Scientist: A methionine on one of the target's helices lies amid the site, with binder loops and framework gathered around it. The target is a bacterial HTH cro/C1-type domain-containing protein, possibly just one domain of it, and the binder is a nanobody.

Target sequence: MYERIRNMREDMDMTQSQIAEHLNIHQTTYSDYEIGKLNIPVQVLGKIADLFGTSIDYLVNRTDVKKPYPRRK

Starting nanobody: QVQLQESGGGLVQAGGSLRLSCAASGSGVSRALMGWYRQAPGKEREFVAAIAYTGSTIYADSVKGRFTISRDNAKNTVYLQMNSLKPEDTAVYYCAVKVVDGRAIVYWGQGTQVTVSS

Modelled complex:
Amino acid sequence: MYERIRNMREDMDMTQSQIAEHLNIHQTTYSDYEIGKLNIPVQVLGKIADLFGTSIDYLVNRTDVKKPYPRRK
Amino acid sequence: QVQLQESGGGLVQAGGSLRLSCAASGSGVSRALMGWYRQAPGKEREFVAAIAYTGSTIYADSVKGRFTISRDNAKNTVYLQMNSLKPEDTAVYYCAVKVVDGRAIVYWGQGTQVTVSS
């Protein structure tokens, strides 16, 4: 369901368990996020976007622009 | 276009240390996820470690506590400090950089040999 999130991880040959550990959540919860079985909390989306250097909007299909927005200083 | 320059491999005795470096240049590297991978002969490439531009790190279980990834954002350079090396760490080590700038593209270095003798 969240194909862009899965693709970001798979392009780097990372496992769901590795990402889940980074996010401090169970692997099964992360798996449910990727397939769309659970809604992803906005703070978790932010961490995934920061990890891969992209935006929340890109990850959830609200834009085709992959480059992250400038951060507030 | 992104270019990667790897260095630091070599031959070392078990228990020893090596430090790998990878300098990235090109568009989009400042926010790229940077990582190290390795491939032993006859085996699939495996993930070793990655570091986000924020400084957050991810490690494979096989290297936790022994390897440390770091980056210098001013130089767009990622480092892998490898301590307590074991013969099973013997592999070609590859730097990888994921750039998300128009397209999501992973760039790979040419690889550097690390050989750990017992």

What holds them together?

Colleague: That methionine is M12, numbering sequentially along each chain rather than by an antibody scheme. With M8, M14, L51 and F52 it forms a hydrophobic patch on the target, bordered by acidic D11, D13, E21 and D50. The binder covers it with all three CDR loops and part of its framework. Every structure and effect here comes from comparing computed models, not from measurement.

Scientist: The first round mutates the binder's CDR3 with K98R+V100T. What happens?

Colleague: Predicted affinity is essentially unchanged, so the start remains the running best. R98 still lies against target M8 and M12 but lacks the lysine's salt bridge to D11. T100 trades target M8, T54 and K66 for G53, P68 and a backbone hydrogen bond with K67. Losses and gains may cancel.

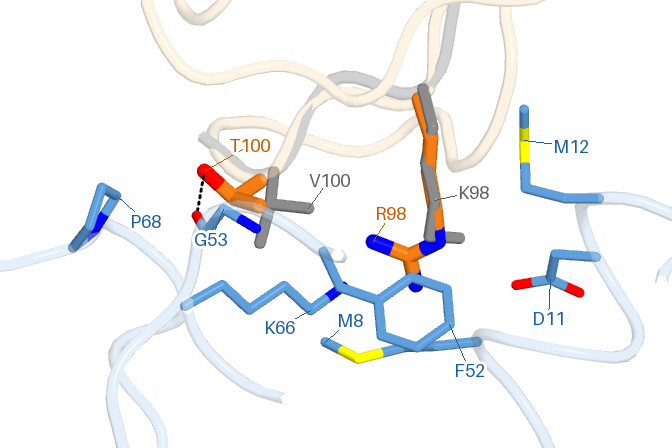
K98R+V100T near target M8, D11, M12 and P68, with old side chains gray, new ones orange and target residues blue. Only one of the repeated predictions is pictured each time, with dashes for its possible hydrogen bonds; the discussion ignores those that don't recur across predictions.

Scientist: What about S56D+K98L?

Colleague: The pair is predicted to boost binding greatly and becomes the running best. L98 gives up the D11 salt bridge, keeps target M8 and M12, and reaches F52. Leucine plausibly suits that greasy surface better than a charged side chain. In CDR2, D56 rests on target H22, which serine only grazed, and binder A104 gains a backbone hydrogen bond to target Y58. Neither mutation can take sole credit.

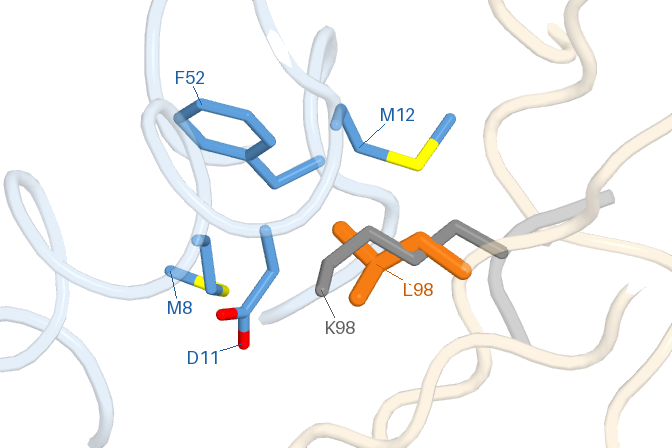
K98L beside target M8, D11, M12 and F52.

Scientist: Building on that, how does L33V+D56L+L98V fare?

Colleague: It underperforms badly in silico, with no reliable binding pose. In the running best, L33 in CDR1 covers target M12, L51 and F52, next to L98. Valines may be too short to fill that space, though replacing the aspartate on H22 could also matter.

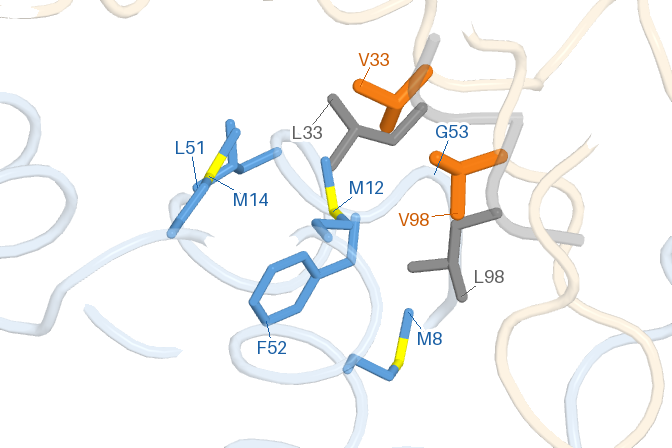
L33V and L98V with target M8, M12, L51 and F52.

Scientist: And G35F+L98F?

Colleague: Predicted affinity is far lower, and the binder finds no convincing placement. G35 was just brushing target M12, which L98 also contacts. Two aromatic rings there might crowd the methionine.

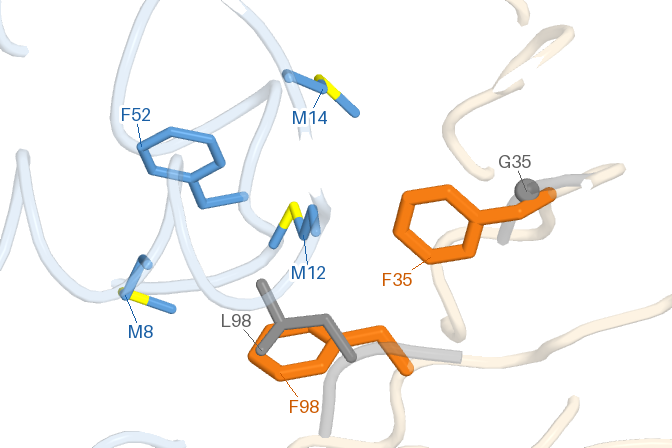
G35F and L98F around target M8, M12, M14 and F52.

Scientist: What does D56R+L98I do?

Colleague: It is predicted to weaken binding sharply, leaving the pose uncertain. Arginine reverses the charge beside target H22, while isoleucine branches closer to the backbone than leucine and may fit M8, M12 and F52 differently. Either could be responsible.

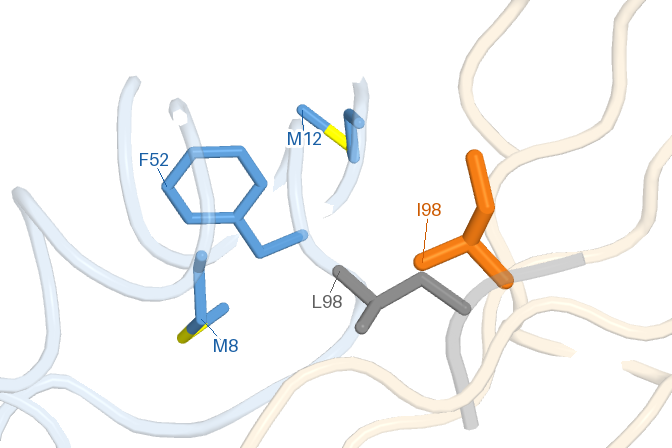
L98I next to target M8, M12 and F52.

Scientist: Next is I58L+A104M.

Colleague: Predicted affinity decreases. Binder I58 spans target Q18, H22 and L51, whereas leucine keeps only H22. M104 touches target N7 and M8 but loses the backbone hydrogen bond to Y58. Both losses could contribute.

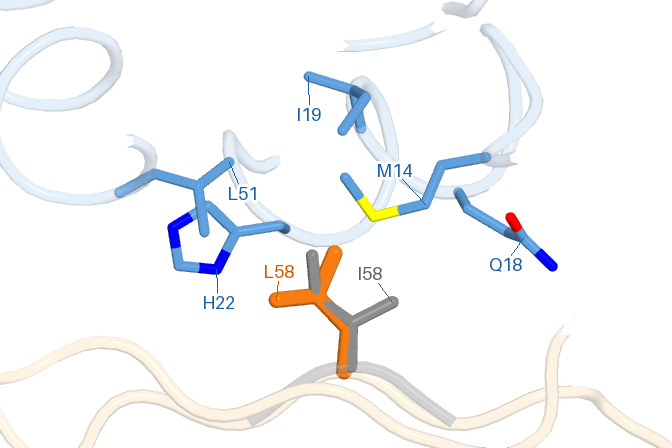
I58L near target Q18, H22 and L51.

Scientist: What about A52S alone?

Colleague: It is predicted to diminish binding substantially. The alanine's methyl group sits on target L51, while serine makes no consistent contact. Neighboring binder residues Y53 and T54 also come away from target D50, suggesting that CDR2 loosens in this design.

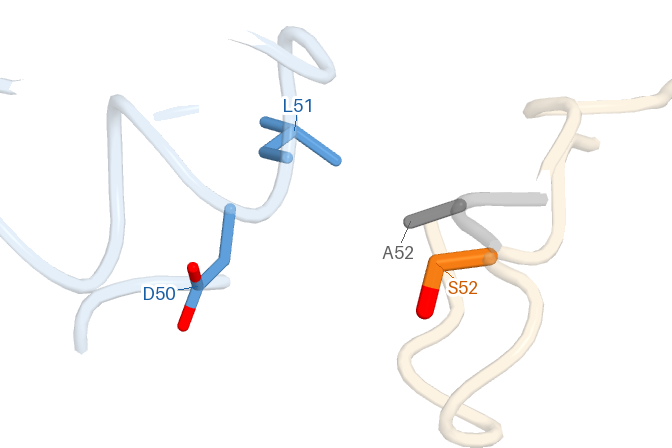
A52S beside target D50 and L51.

Scientist: And R31K+L33F+A52M?

Colleague: Predicted affinity drops steeply. Position 31 stays peripheral, F33 adds target M14, and M52 adds H22. Binder I58, however, shifts off target L51 and toward M14. The bulkier side chains may displace a good fit even as they touch more.

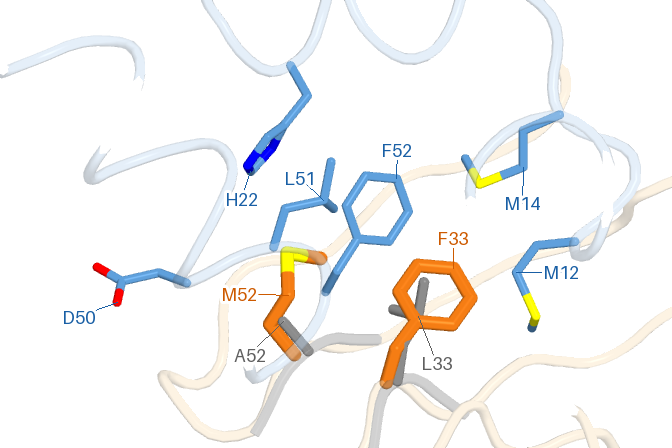
L33F and A52M among target M12, M14, H22, L51 and F52.

Scientist: How does R31T+A96M compare?

Colleague: It underperforms the running best by a wide margin in silico. T31 meets target P68, and M96 presses on M12, which alanine only skimmed. Binder L33 loses target F52, so the added bulk perhaps disturbs the central packing.

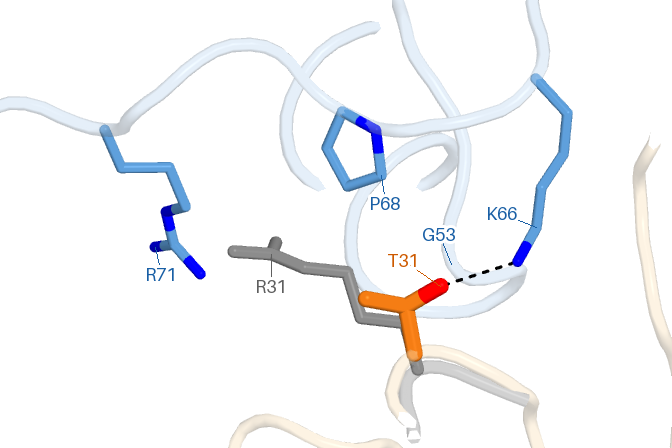
R31T near target G53, P68 and R71.

Scientist: What comes of A50Y+D101N?

Colleague: Predicted affinity is lower. Y50 lies on target M12 and M14 and hydrogen-bonds to the M12 backbone, but binder F47 loses M14 and I58 loses L51. The tyrosine may gain its contacts at their expense. N101 also gives up the aspartate's contact with target K66.

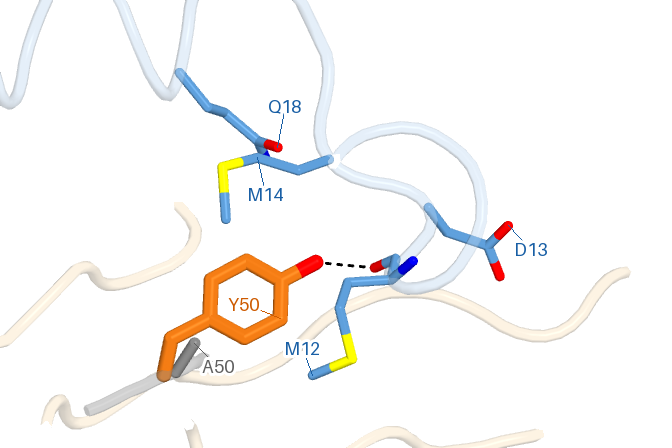
A50Y with target M12, D13, M14 and Q18.

Scientist: Then D56R+A96L+G102L?

Colleague: The combination is predicted to weaken binding severely, and no dependable pose emerges. It replaces the aspartate on target H22 and enlarges two small residues, one near M12 and one near target Y58, D64 and K66. The cause can't be singled out.

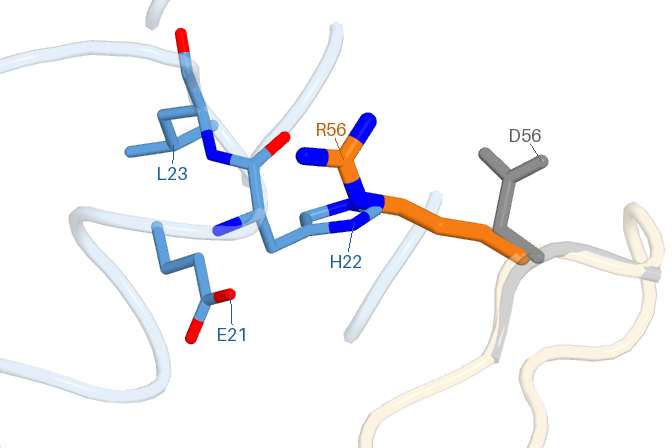
D56R laid onto the earlier design's pose, near target E21, H22 and L23.

Scientist: What does D101V do by itself?

Colleague: Predicted affinity stays about level, and the running best is unchanged. Valine lets go of target K66 and finds no steady replacement, so that contact seems to contribute little.

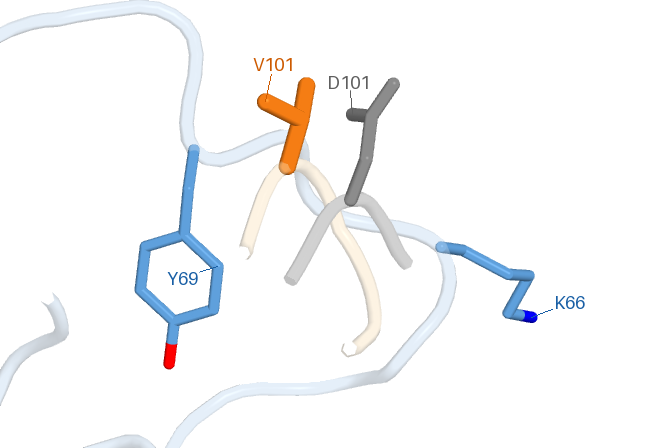
D101V with target K66 and Y69.

Scientist: And A50E+A104N?

Colleague: Predicted affinity falls a long way, and the complex has no trustworthy arrangement. Binder A50 was close to target M14, and A104 lay on M8. Charged or polar groups may be costly to bury against those methionines.

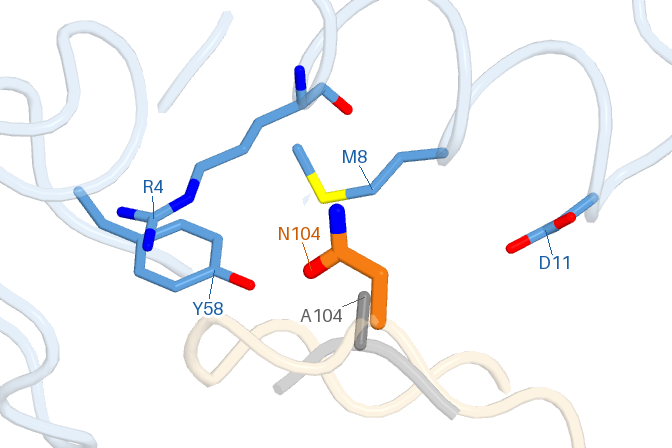
A104N laid onto the earlier design's pose, beside target R4, M8, D11 and Y58.

Scientist: How about V29I+G102R+I105T?

Colleague: This one outperforms the running best in silico and replaces it. Positions 29 and 105 have no steady target contact before or after, and R102 only brushes target Y58. The contacts don't explain the gain; an effect on loop shape is one possibility.

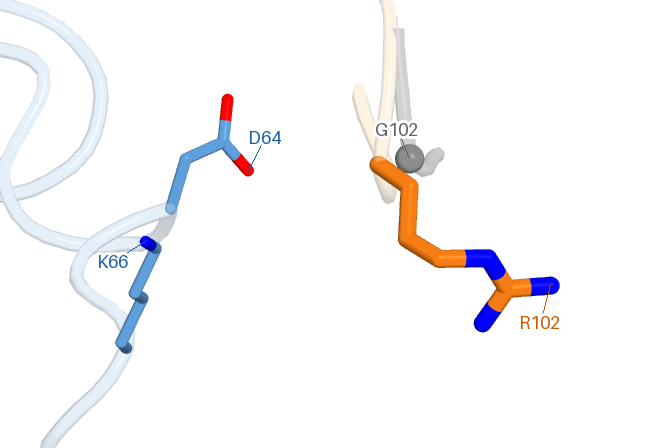
G102R with target D64 and K66.

Scientist: What does A52S do in this background?

Colleague: Predicted affinity hardly moves, so alanine stays. This time serine keeps the contact with target L51. Set against round seven, that suggests the hydroxyl is tolerable as long as the loop remains seated.

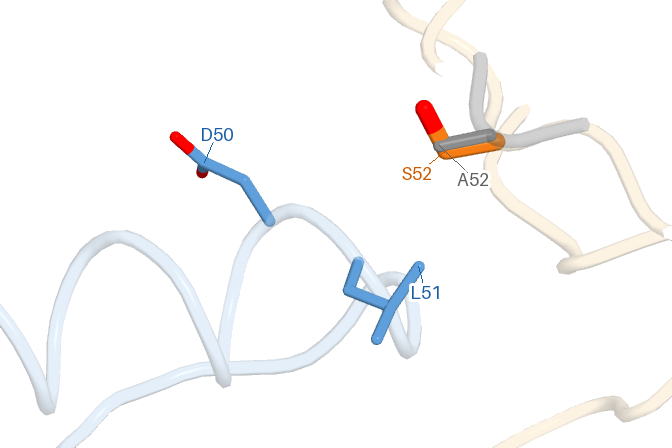
A52S next to target D50 and L51.

Scientist: And A104L?

Colleague: It is predicted to diminish binding greatly. Leucine keeps target M8 and reaches K66, but the backbone hydrogen bond to Y58 disappears, and binder F47 loses target D13. Methionine here lost the same bond, so a larger side chain probably pushes the backbone out of position.

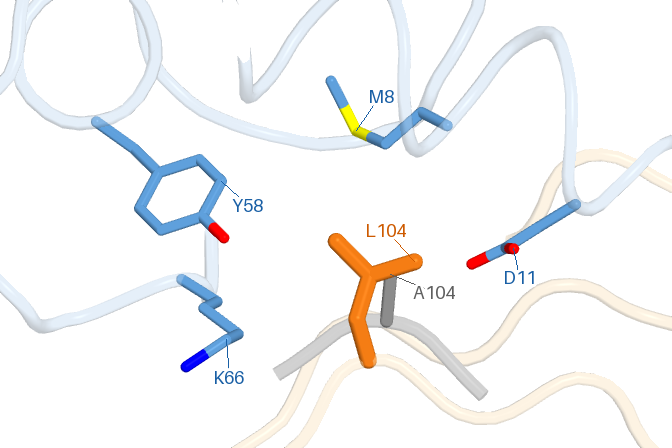
A104L among target M8, D11, Y58 and K66.

Scientist: What about D101V on the current running best?

Colleague: Predicted affinity increases, and the mutation is carried forward. Aspartate was only grazing target Y58, and valine has no steady contact, so direct interactions don't account for it. The same mutation was neutral in round twelve, so its effect seems to depend on the binder's other residues, perhaps the adjacent R102.

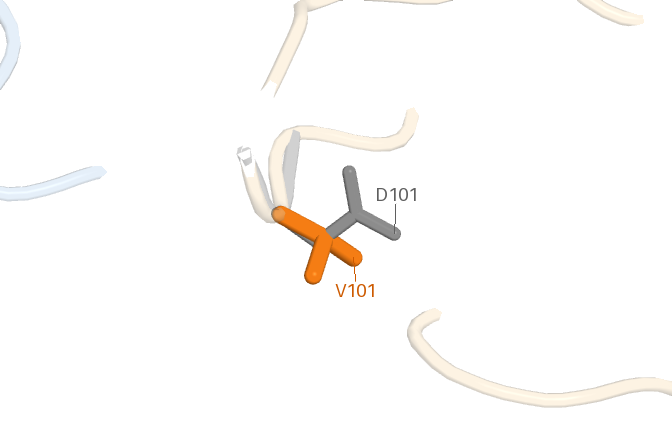
D101V, with no target residue close enough to be drawn.

Scientist: Then A52S+L98G?

Colleague: Predicted affinity is much lower. S52 holds target L51, but G98 loses M8 and scarcely reaches M12 and F52. The hydrogen bonds from binder Y53 to target D50 and from binder A104 to target Y58 also vanish. Since A52S was neutral in a nearly identical design, removing the leucine is the likelier cause.

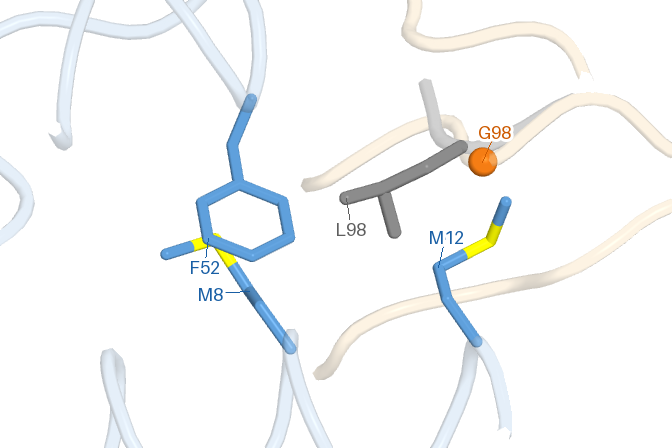
L98G facing target M8, M12 and F52.

Scientist: And I58E?

Colleague: It underperforms heavily in silico, with no credible pose. Isoleucine lay across target Q18, H22 and L51. Glutamate would bring a negative charge to that partly hydrophobic surface, not far from target E21, which probably disfavors docking.

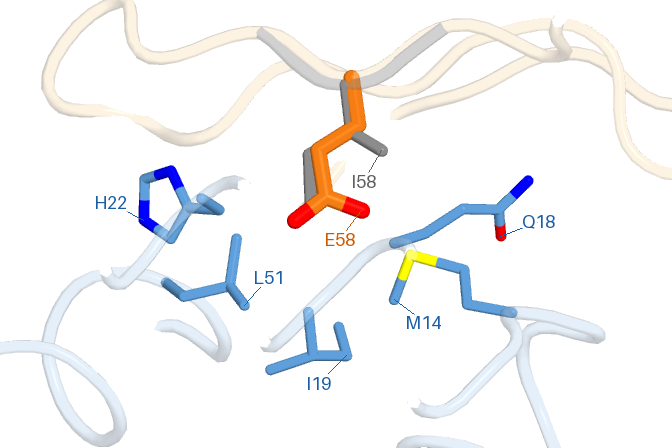
I58E laid onto the earlier design's pose, near target Q18, H22 and L51.

Scientist: Which design is best overall?

Colleague: The one from round seventeen, carrying V29I+S56D+K98L+D101V+G102R+I105T. Its predicted affinity is far higher than the start's, and its interface is modelled with confidence.

Final nanobody: QVQLQESGGGLVQAGGSLRLSCAASGSGISRALMGWYRQAPGKEREFVAAIAYTGDTIYADSVKGRFTISRDNAKNTVYLQMNSLKPEDTAVYYCAVLVVVRRATVYWGQGTQVTVSS

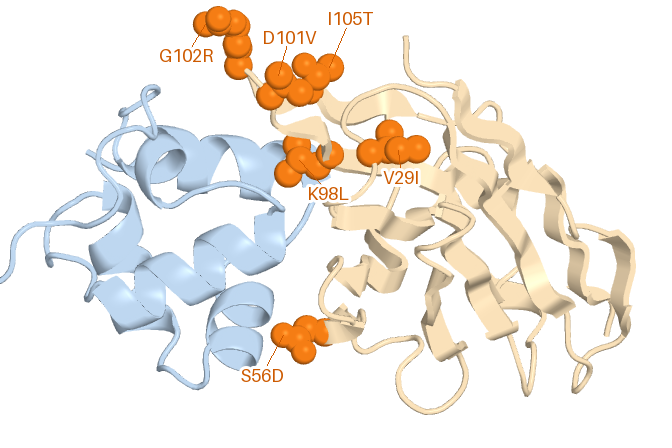
The final complex, with the target pale blue, the binder pale orange and side chains that differ from the start as orange spheres.

Scientist: So what does this target want from a binder?

Colleague: The predictions favor well-fitted hydrophobic cover over target M8, M12 and F52, supplied by leucines at binder positions 33 and 98, with V106 also on M12. They favor isoleucine at 58 across target Q18, H22 and L51, a small residue at 52 against L51, and alanine at 104, whose backbone bonds to target Y58. Aspartate at 56, on H22, accompanies the large predicted gain, though it is never tested alone.

Around that core, the best model keeps binder F47 on target M14 and Q18, hydrogen bonds from binder Y37 to the M12 backbone and from Y53 to D50, and salt bridges from binder R45 to D13 and from K64 to E21.

The predictions argue against a charge at 58, bulk at 104 and stripping the side chain from 98. They also disfavor enlarging 35, 50 or 96, although that evidence comes only from combined mutations. CDR3 positions with little target contact, such as 101, can still raise predicted affinity, depending on the surrounding sequence.